# Replacements in a minibinder against a DinB superfamily protein

Target, a DinB superfamily protein from Bacteroidota (possibly a single domain of it): MLGTEFKEQAIYRMEESRKRVLACLDLVPEERIWEQPNPALNSIGNLVLHLCGNITQYILTTLGGAADHRNRDAEFSTRGGKNRAELKTVFDSVLQQSINRIASATDQELALVKSVQVYELTGIGIILHVTEHLSYHTGQIALLTKLITAEDLGFYKGLDLNKKHQ

Starting minibinder, 87 residues: MSEEVKEFMVQSKKAMMDLLYAIAKRGATEEELKKDLESPATIVEFQLEMNFNLTKEEIKELVEDFKKVGKAYIPIAIKRVKEEEAQ

A model of the two together, with the target as the first chain:
Amino acid sequence: MLGTEFKEQAIYRMEESRKRVLACLDLVPEERIWEQPNPALNSIGNLVLHLCGNITQYILTTLGGAADHRNRDAEFSTRGGKNRAELKTVFDSVLQQSINRIASATDQELALVKSVQVYELTGIGIILHVTEHLSYHTGQIALLTKLITAEDLGFYKGLDLNKKHQ
Amino acid sequence: MSEEVKEFMVQSKKAMMDLLYAIAKRGATEEELKKDLESPATIVEFQLEMNFNLTKEEIKELVEDFKKVGKAYIPIAIKRVKEEEAQ
């Protein structure tokens, strides 16, 4: 079933990014979470709020059929107010509920066109956007975490990524 | 309280009740349903904080009201499932 395979692959990728963001938050010092590296860059805290807002808007609100109240500007203007534990809780809650919503999506919902922001997207397009967008900002969070900590993030620990198949 | 916030809370409560009923149909216990309330409440709190011009006190009251509705609905959801199984 193509629809089932699509949902499973999207969920797999979202779970991968979920784990990576949480691991980064565990490594970043509490006092650096809201630090902007320079005025042109967002803090890790801003990026986490932005992911929560985007995923909520696309998956929980738009795919789920509710009215969109998102204030995107607030995600980038926030300079504090949530600590590590609070950011992890919000992010993990948004991810879990979004994965549940994707898993329950019907073939009709996957094909149905919805409006979100300036776009007209099918349910497939909505889920694909979120999966891609989450991965994009996970990469930014991981890069910032390495810059702050000089730590190996360990995402592939114990895996043989050079393994060959015939 | 603005009409926009009222609409948001009505929609959020309805979605939560639908979720609790669906979970109850899968055989969840009352204790499991109470635990399952926390994630929706966290998301509602986040949305209230980010998307509306509300004080921390107003948000606290709205989130507590949301949780009260969910907790009150849990035995109702379980009863609905039992009545459907009896048919």

The site is mostly helical, including target C52, G53, T56 and the stretch from T89 to S104, with a loop around target H69 and N71 alongside. Binder helix 2 lies across the helical surface, while helix 1 reaches the loop. All structures and outcomes here come from prediction, and real binding may differ.

Each round makes replacements in the template, the best design so far, and is compared with it.

## 1. E49->K/N51->F

This variant is expected to be a much weaker binder, and it has no reliable pose. In the template, binder E49 forms a salt bridge with target K82, while N51 rests on target H69 and R70 and hydrogen-bonds to the N71 backbone. Lysine would bring like charges together, and phenylalanine cannot make that hydrogen bond. Either could be responsible.

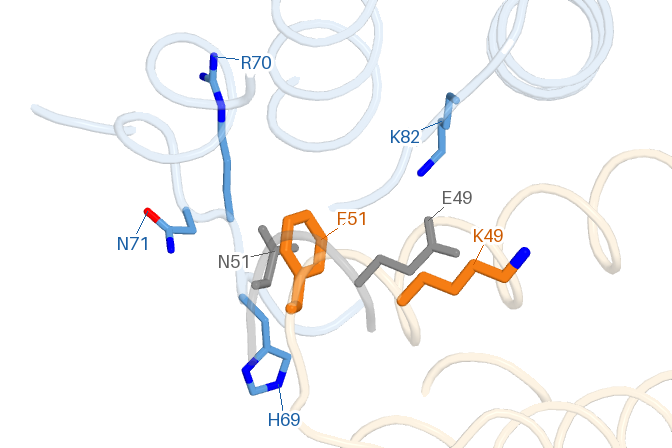
E49->K/N51->F near target H69, R70, N71 and K82, with old side chains gray, new ones orange and target residues blue. In every panel, a dashed line is a polar contact in that particular model; only those that persist from model to model count as bonds in the text.

## 2. E4->A/E7->R

A much weaker binder is expected. Binder E4 lies against target H69 and hydrogen-bonds to it, whereas alanine hardly reaches it. Position 7 has no stable contact with either side chain. Losing the hold on H69 is the likelier cause, although the charge reversal may contribute.

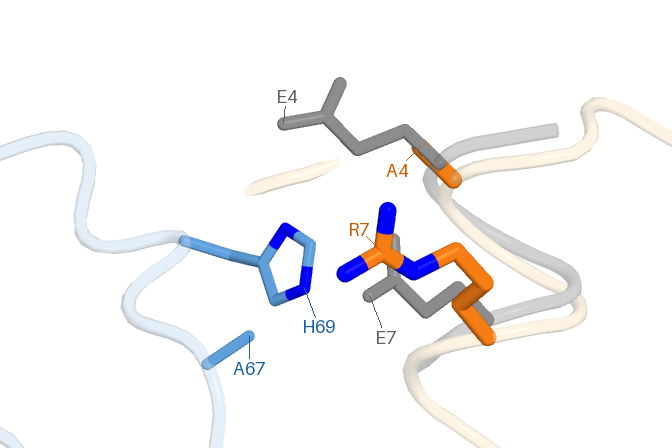
E4->A/E7->R near target A67 and H69.

## 3. I43->V

Valine is expected to give a stronger binder, and this design becomes the template. Position 43 in helix 2 keeps target S93, V94 and Q97 but gives up L60. Binder Q11, L19 and P40 gain contacts with target A66, N100 and Q97, respectively. The smaller hydrophobic side chain may let the binder settle closer.

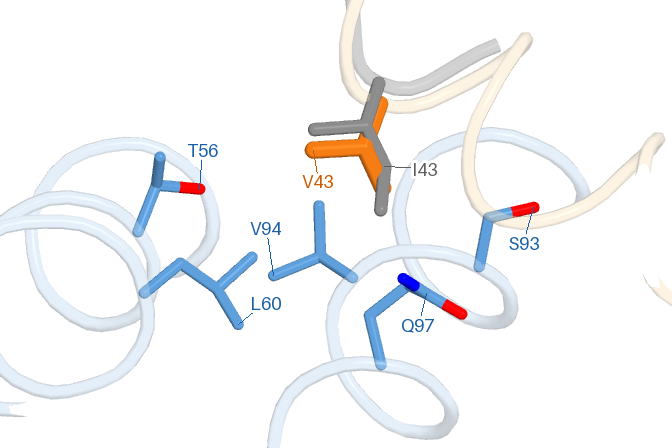
I43->V among target T56, L60, S93, V94 and Q97.

## 4. E85->Q

Predicted binding is essentially unchanged, and the template stays. Position 85, in binder helix 3, has no lasting target contact as either acid or amide.

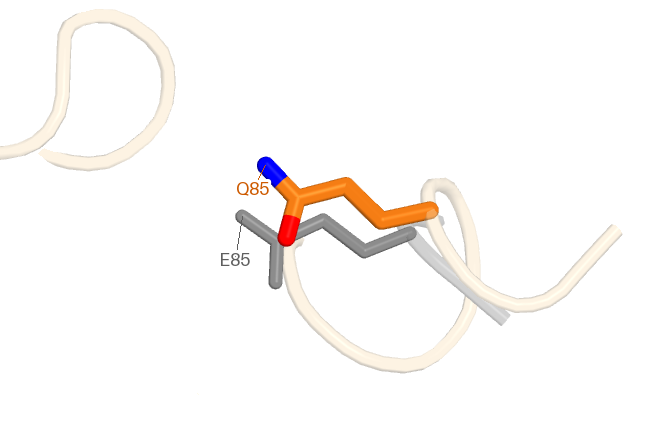
E85->Q, with no target residue near enough to draw.

## 5. S39->E/V43->T

The pair is expected to make a far weaker binder. Binder S39 hydrogen-bonds to target Q97 and the S93 backbone; glutamate instead lies against S93 and Q96. Threonine at 43 keeps target V94 and hydrogen-bonds to Q97, but loses valine's packing against S93 and Q97. Added bulk at 39 or polarity at 43 could explain the drop.

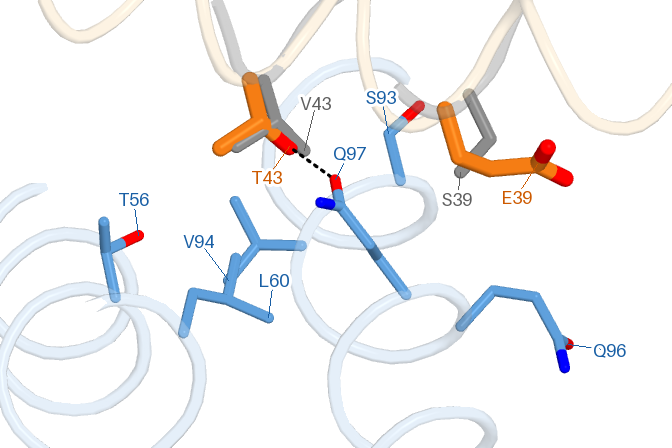
S39->E/V43->T near target L60, S93, V94, Q96 and Q97.

## 6. P40->I/F46->K

This design is expected to be a far weaker binder, with no dependable pose. In the template, binder P40 touches target Q97, and F46 covers target C52, G53 and V90. A charge on that largely nonpolar patch is plausibly costly, but the replacements are not tested separately.

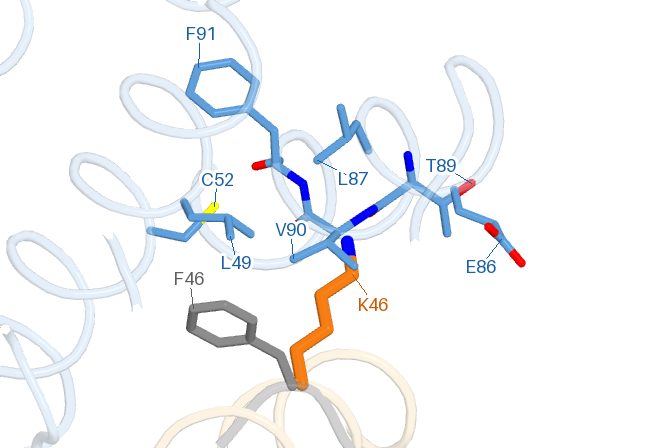
F46->K, laid onto the template's pose, near target L49, C52, T89 and V90.

## 7. S12->T

The variant is expected to bind about as well as the template, which is retained. Neither serine nor threonine at this helix 1 position steadily engages the target.

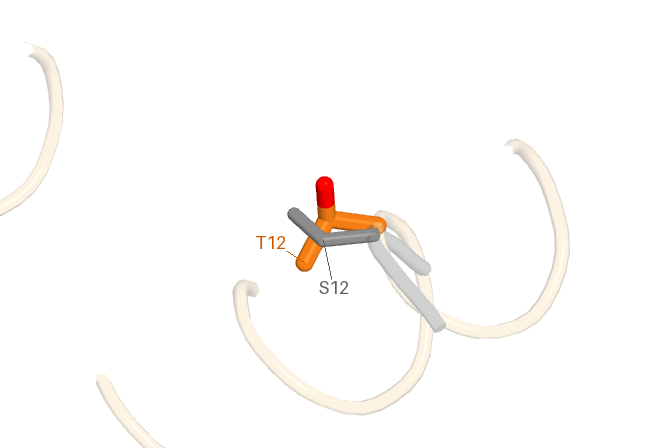
S12->T, with no target residue close enough to show.

## 8. L19->F/M50->E

Together these are expected to yield a weaker binder. Phenylalanine at 19 keeps target N100 and adds Q97. Binder M50 nestles against target L49, A74 and E75, with a backbone hydrogen bond to N71; glutamate holds none of these, perhaps repelled by E75. Binder F8 also leaves target H69. The contacts point to position 50 without isolating it.

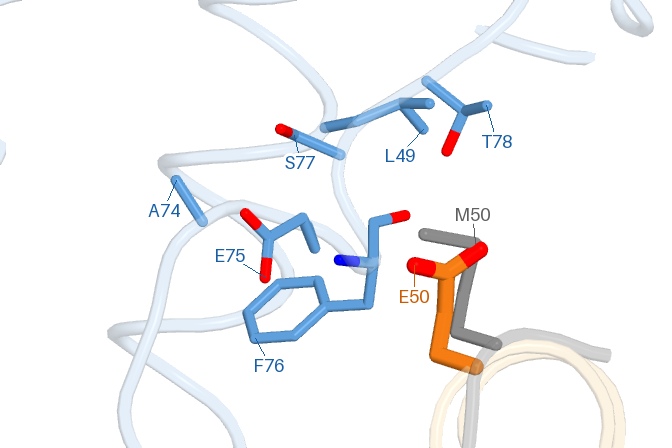
M50->E near target L49, A74, E75 and T78.

## 9. T42->P

With proline, the design is expected to be a weaker binder. Position 42 retains target T89 and S93 but loses V90, and binder S39 loses its hydrogen bond to the S93 backbone. Lacking an amide hydrogen, proline may distort helix 2.

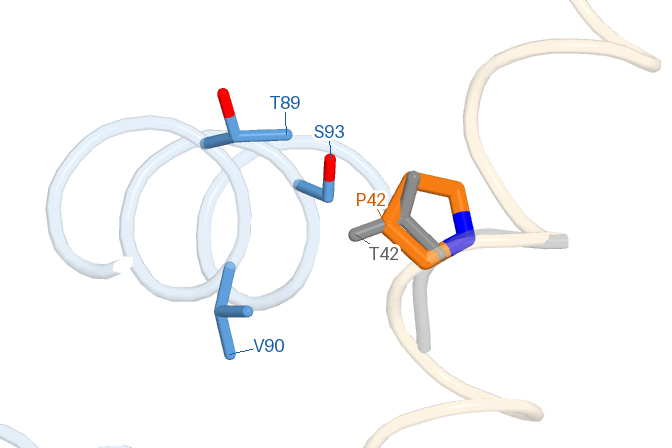
T42->P beside target T89, V90 and S93.

## 10. M50->K

Lysine is expected to produce a much weaker binder. It touches only target E75, giving up L49, A74 and the backbone hydrogen bond to N71, and binder S39 loses its hydrogen bonds. As glutamate also loses contacts here, the pocket seems to prefer a nonpolar side chain to either charge.

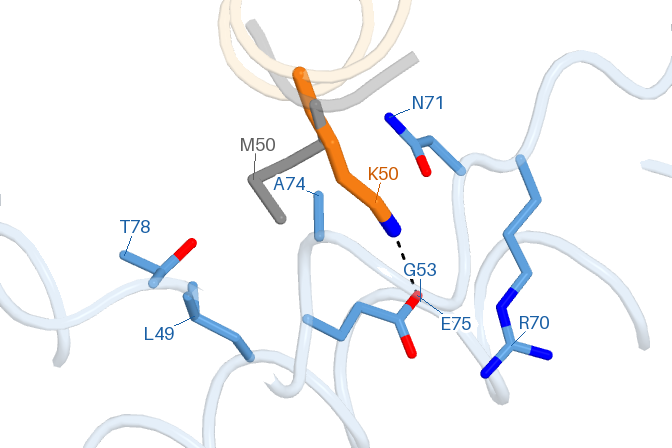
M50->K near target L49, N71, A74 and E75.

## 11. S39->G

No real change in binding is expected, so the template stands. Glycine only grazes target S93 and Q97, and binder L19 slips off target N100. The serine's hydrogen bonds appear dispensable, so their loss alone is unlikely to explain rounds 5, 9 and 10.

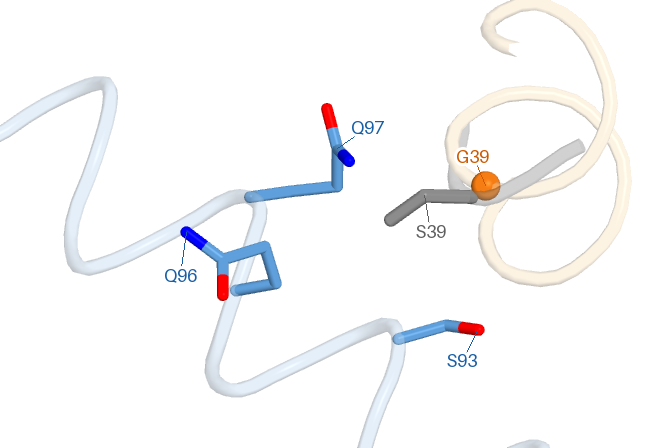
S39->G beside target S93, Q96 and Q97.

## 12. P40->R/E85->Q

This variant is expected to be a stronger binder, and both replacements enter the template. Like proline, R40 lies against target Q97. Binder D36 now hydrogen-bonds to Q97 through backbone and side chain, binder I23 reaches target N100, and binder S39 loses its bond to Q97. Q85 makes no steady contact and was neutral alone in round 4, so arginine probably drives the gain, perhaps by relieving proline's constraint on helix 2.

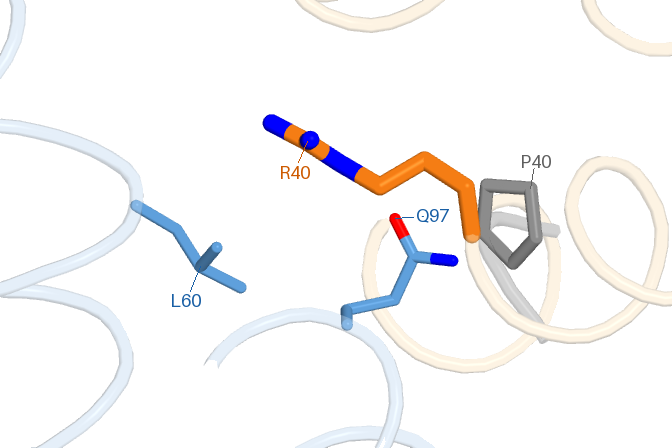
P40->R near target L60 and Q97.

## 13. Q11->N/V43->Y

A far weaker binder is expected, and no trustworthy pose emerges. In the template, binder Q11 touches target A66 and hydrogen-bonds to the A67 backbone, which the shorter asparagine may not reach. Tyrosine is probably too large for the space V43 occupies against target S93, V94 and Q97, though its effect is not isolated.

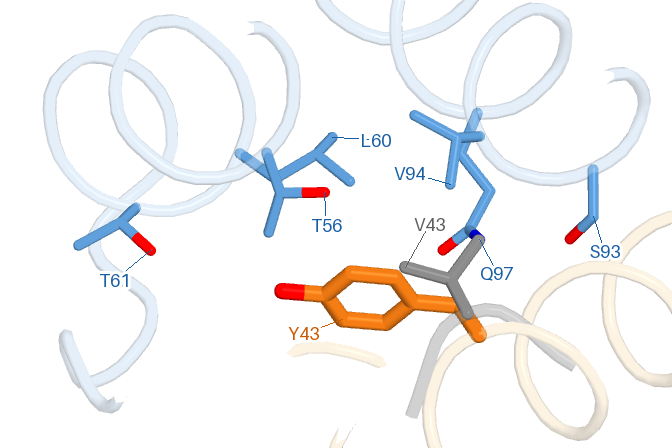
V43->Y among target T56, L60, S93, V94 and Q97.

## 14. Q47->E

Expected binding stays about level, and the template is kept. Glutamine and glutamate at this helix 2 position both rest on target T56, suggesting that shape matters more than charge.

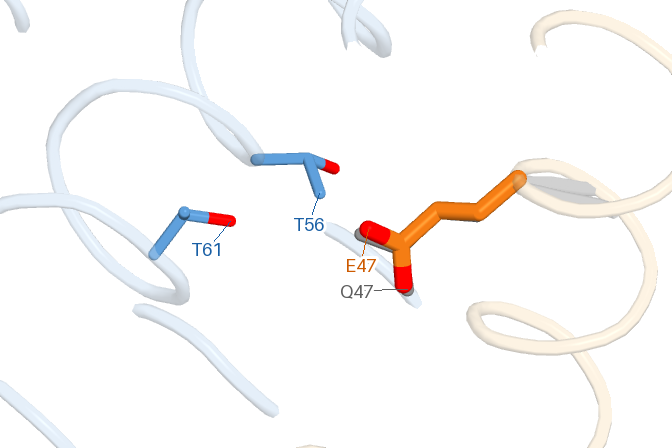
Q47->E near target T56 and T61.

## 15. Q11->M

Methionine is expected to make neither a stronger nor a weaker binder and is not adopted. It trades the hydrogen bond to the target A67 backbone for packing on A67, keeping A66, while binder L19 gains target R101. These changes may roughly cancel.

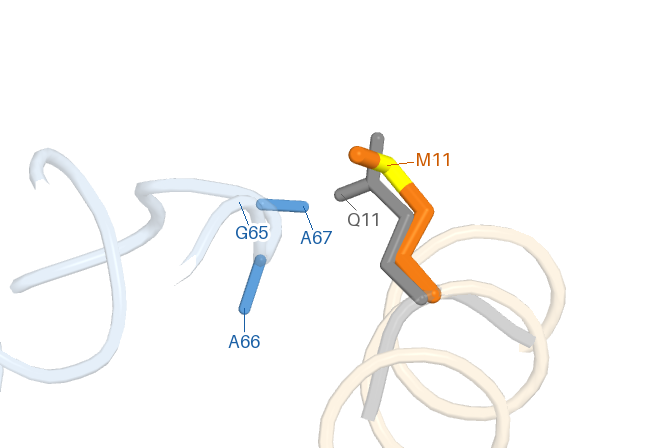
Q11->M beside target G65, A66 and A67.

## 16. R40->K

The lysine variant is expected to be a weaker binder. K40 still touches target Q97 and hydrogen-bonds to it, as binder S39 does again. However, binder Q11 loses target A66, and binder L19 and I23 lose target N100. Positive charge and the absence of proline seem insufficient; arginine may better support a pose that engages helix 1.

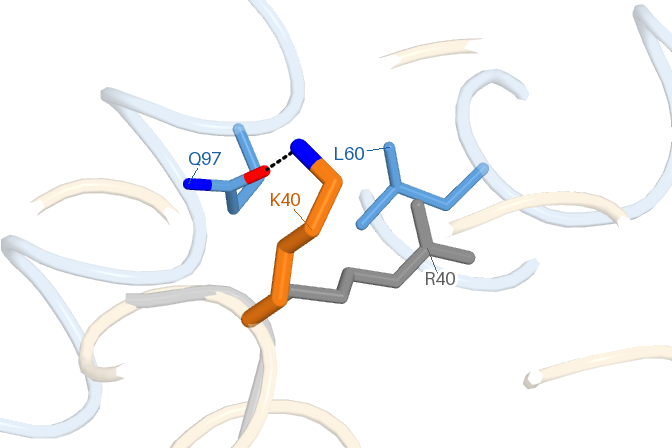
R40->K near target L60 and Q97.

## The final design

The best design is that of round 12, carrying P40->R/I43->V/E85->Q: MSEEVKEFMVQSKKAMMDLLYAIAKRGATEEELKKDLESRATVVEFQLEMNFNLTKEEIKELVEDFKKVGKAYIPIAIKRVKEEQAQ

Its interface is confidently modelled, and it is expected to be a much stronger binder than the starting design.

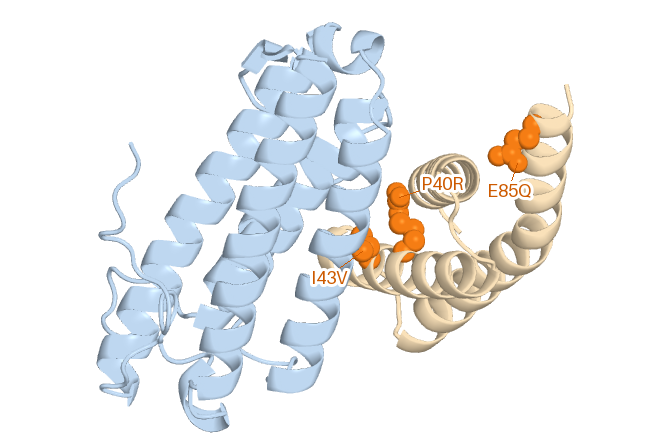
The final complex, with the target pale blue, the binder pale orange and side chains that differ from the start as orange spheres.

## What the target wants

The predictions favor an interface carried by binder helix 2. The clearest preferences are a compact hydrophobic valine at 43 against target V94, arginine at 40 beside target Q97, methionine at 50 against target A74 and E75, and threonine over proline at 42. Paired replacements suggest, less firmly, keeping binder F46 on the target's C52, G53 and V90 patch, E49 opposite target K82, and hydrogen-bonding E4 and N51 at the target's H69 loop.

Designs with better predicted binding also bring helix 1 against target A66 and N100. Binder positions 11, 12, 39, 47 and 85 each tolerate a change. The predictions disfavor charge at 50, proline at 42 and lysine at 40, and probably also charge at 46 and bulky or polar side chains at 43.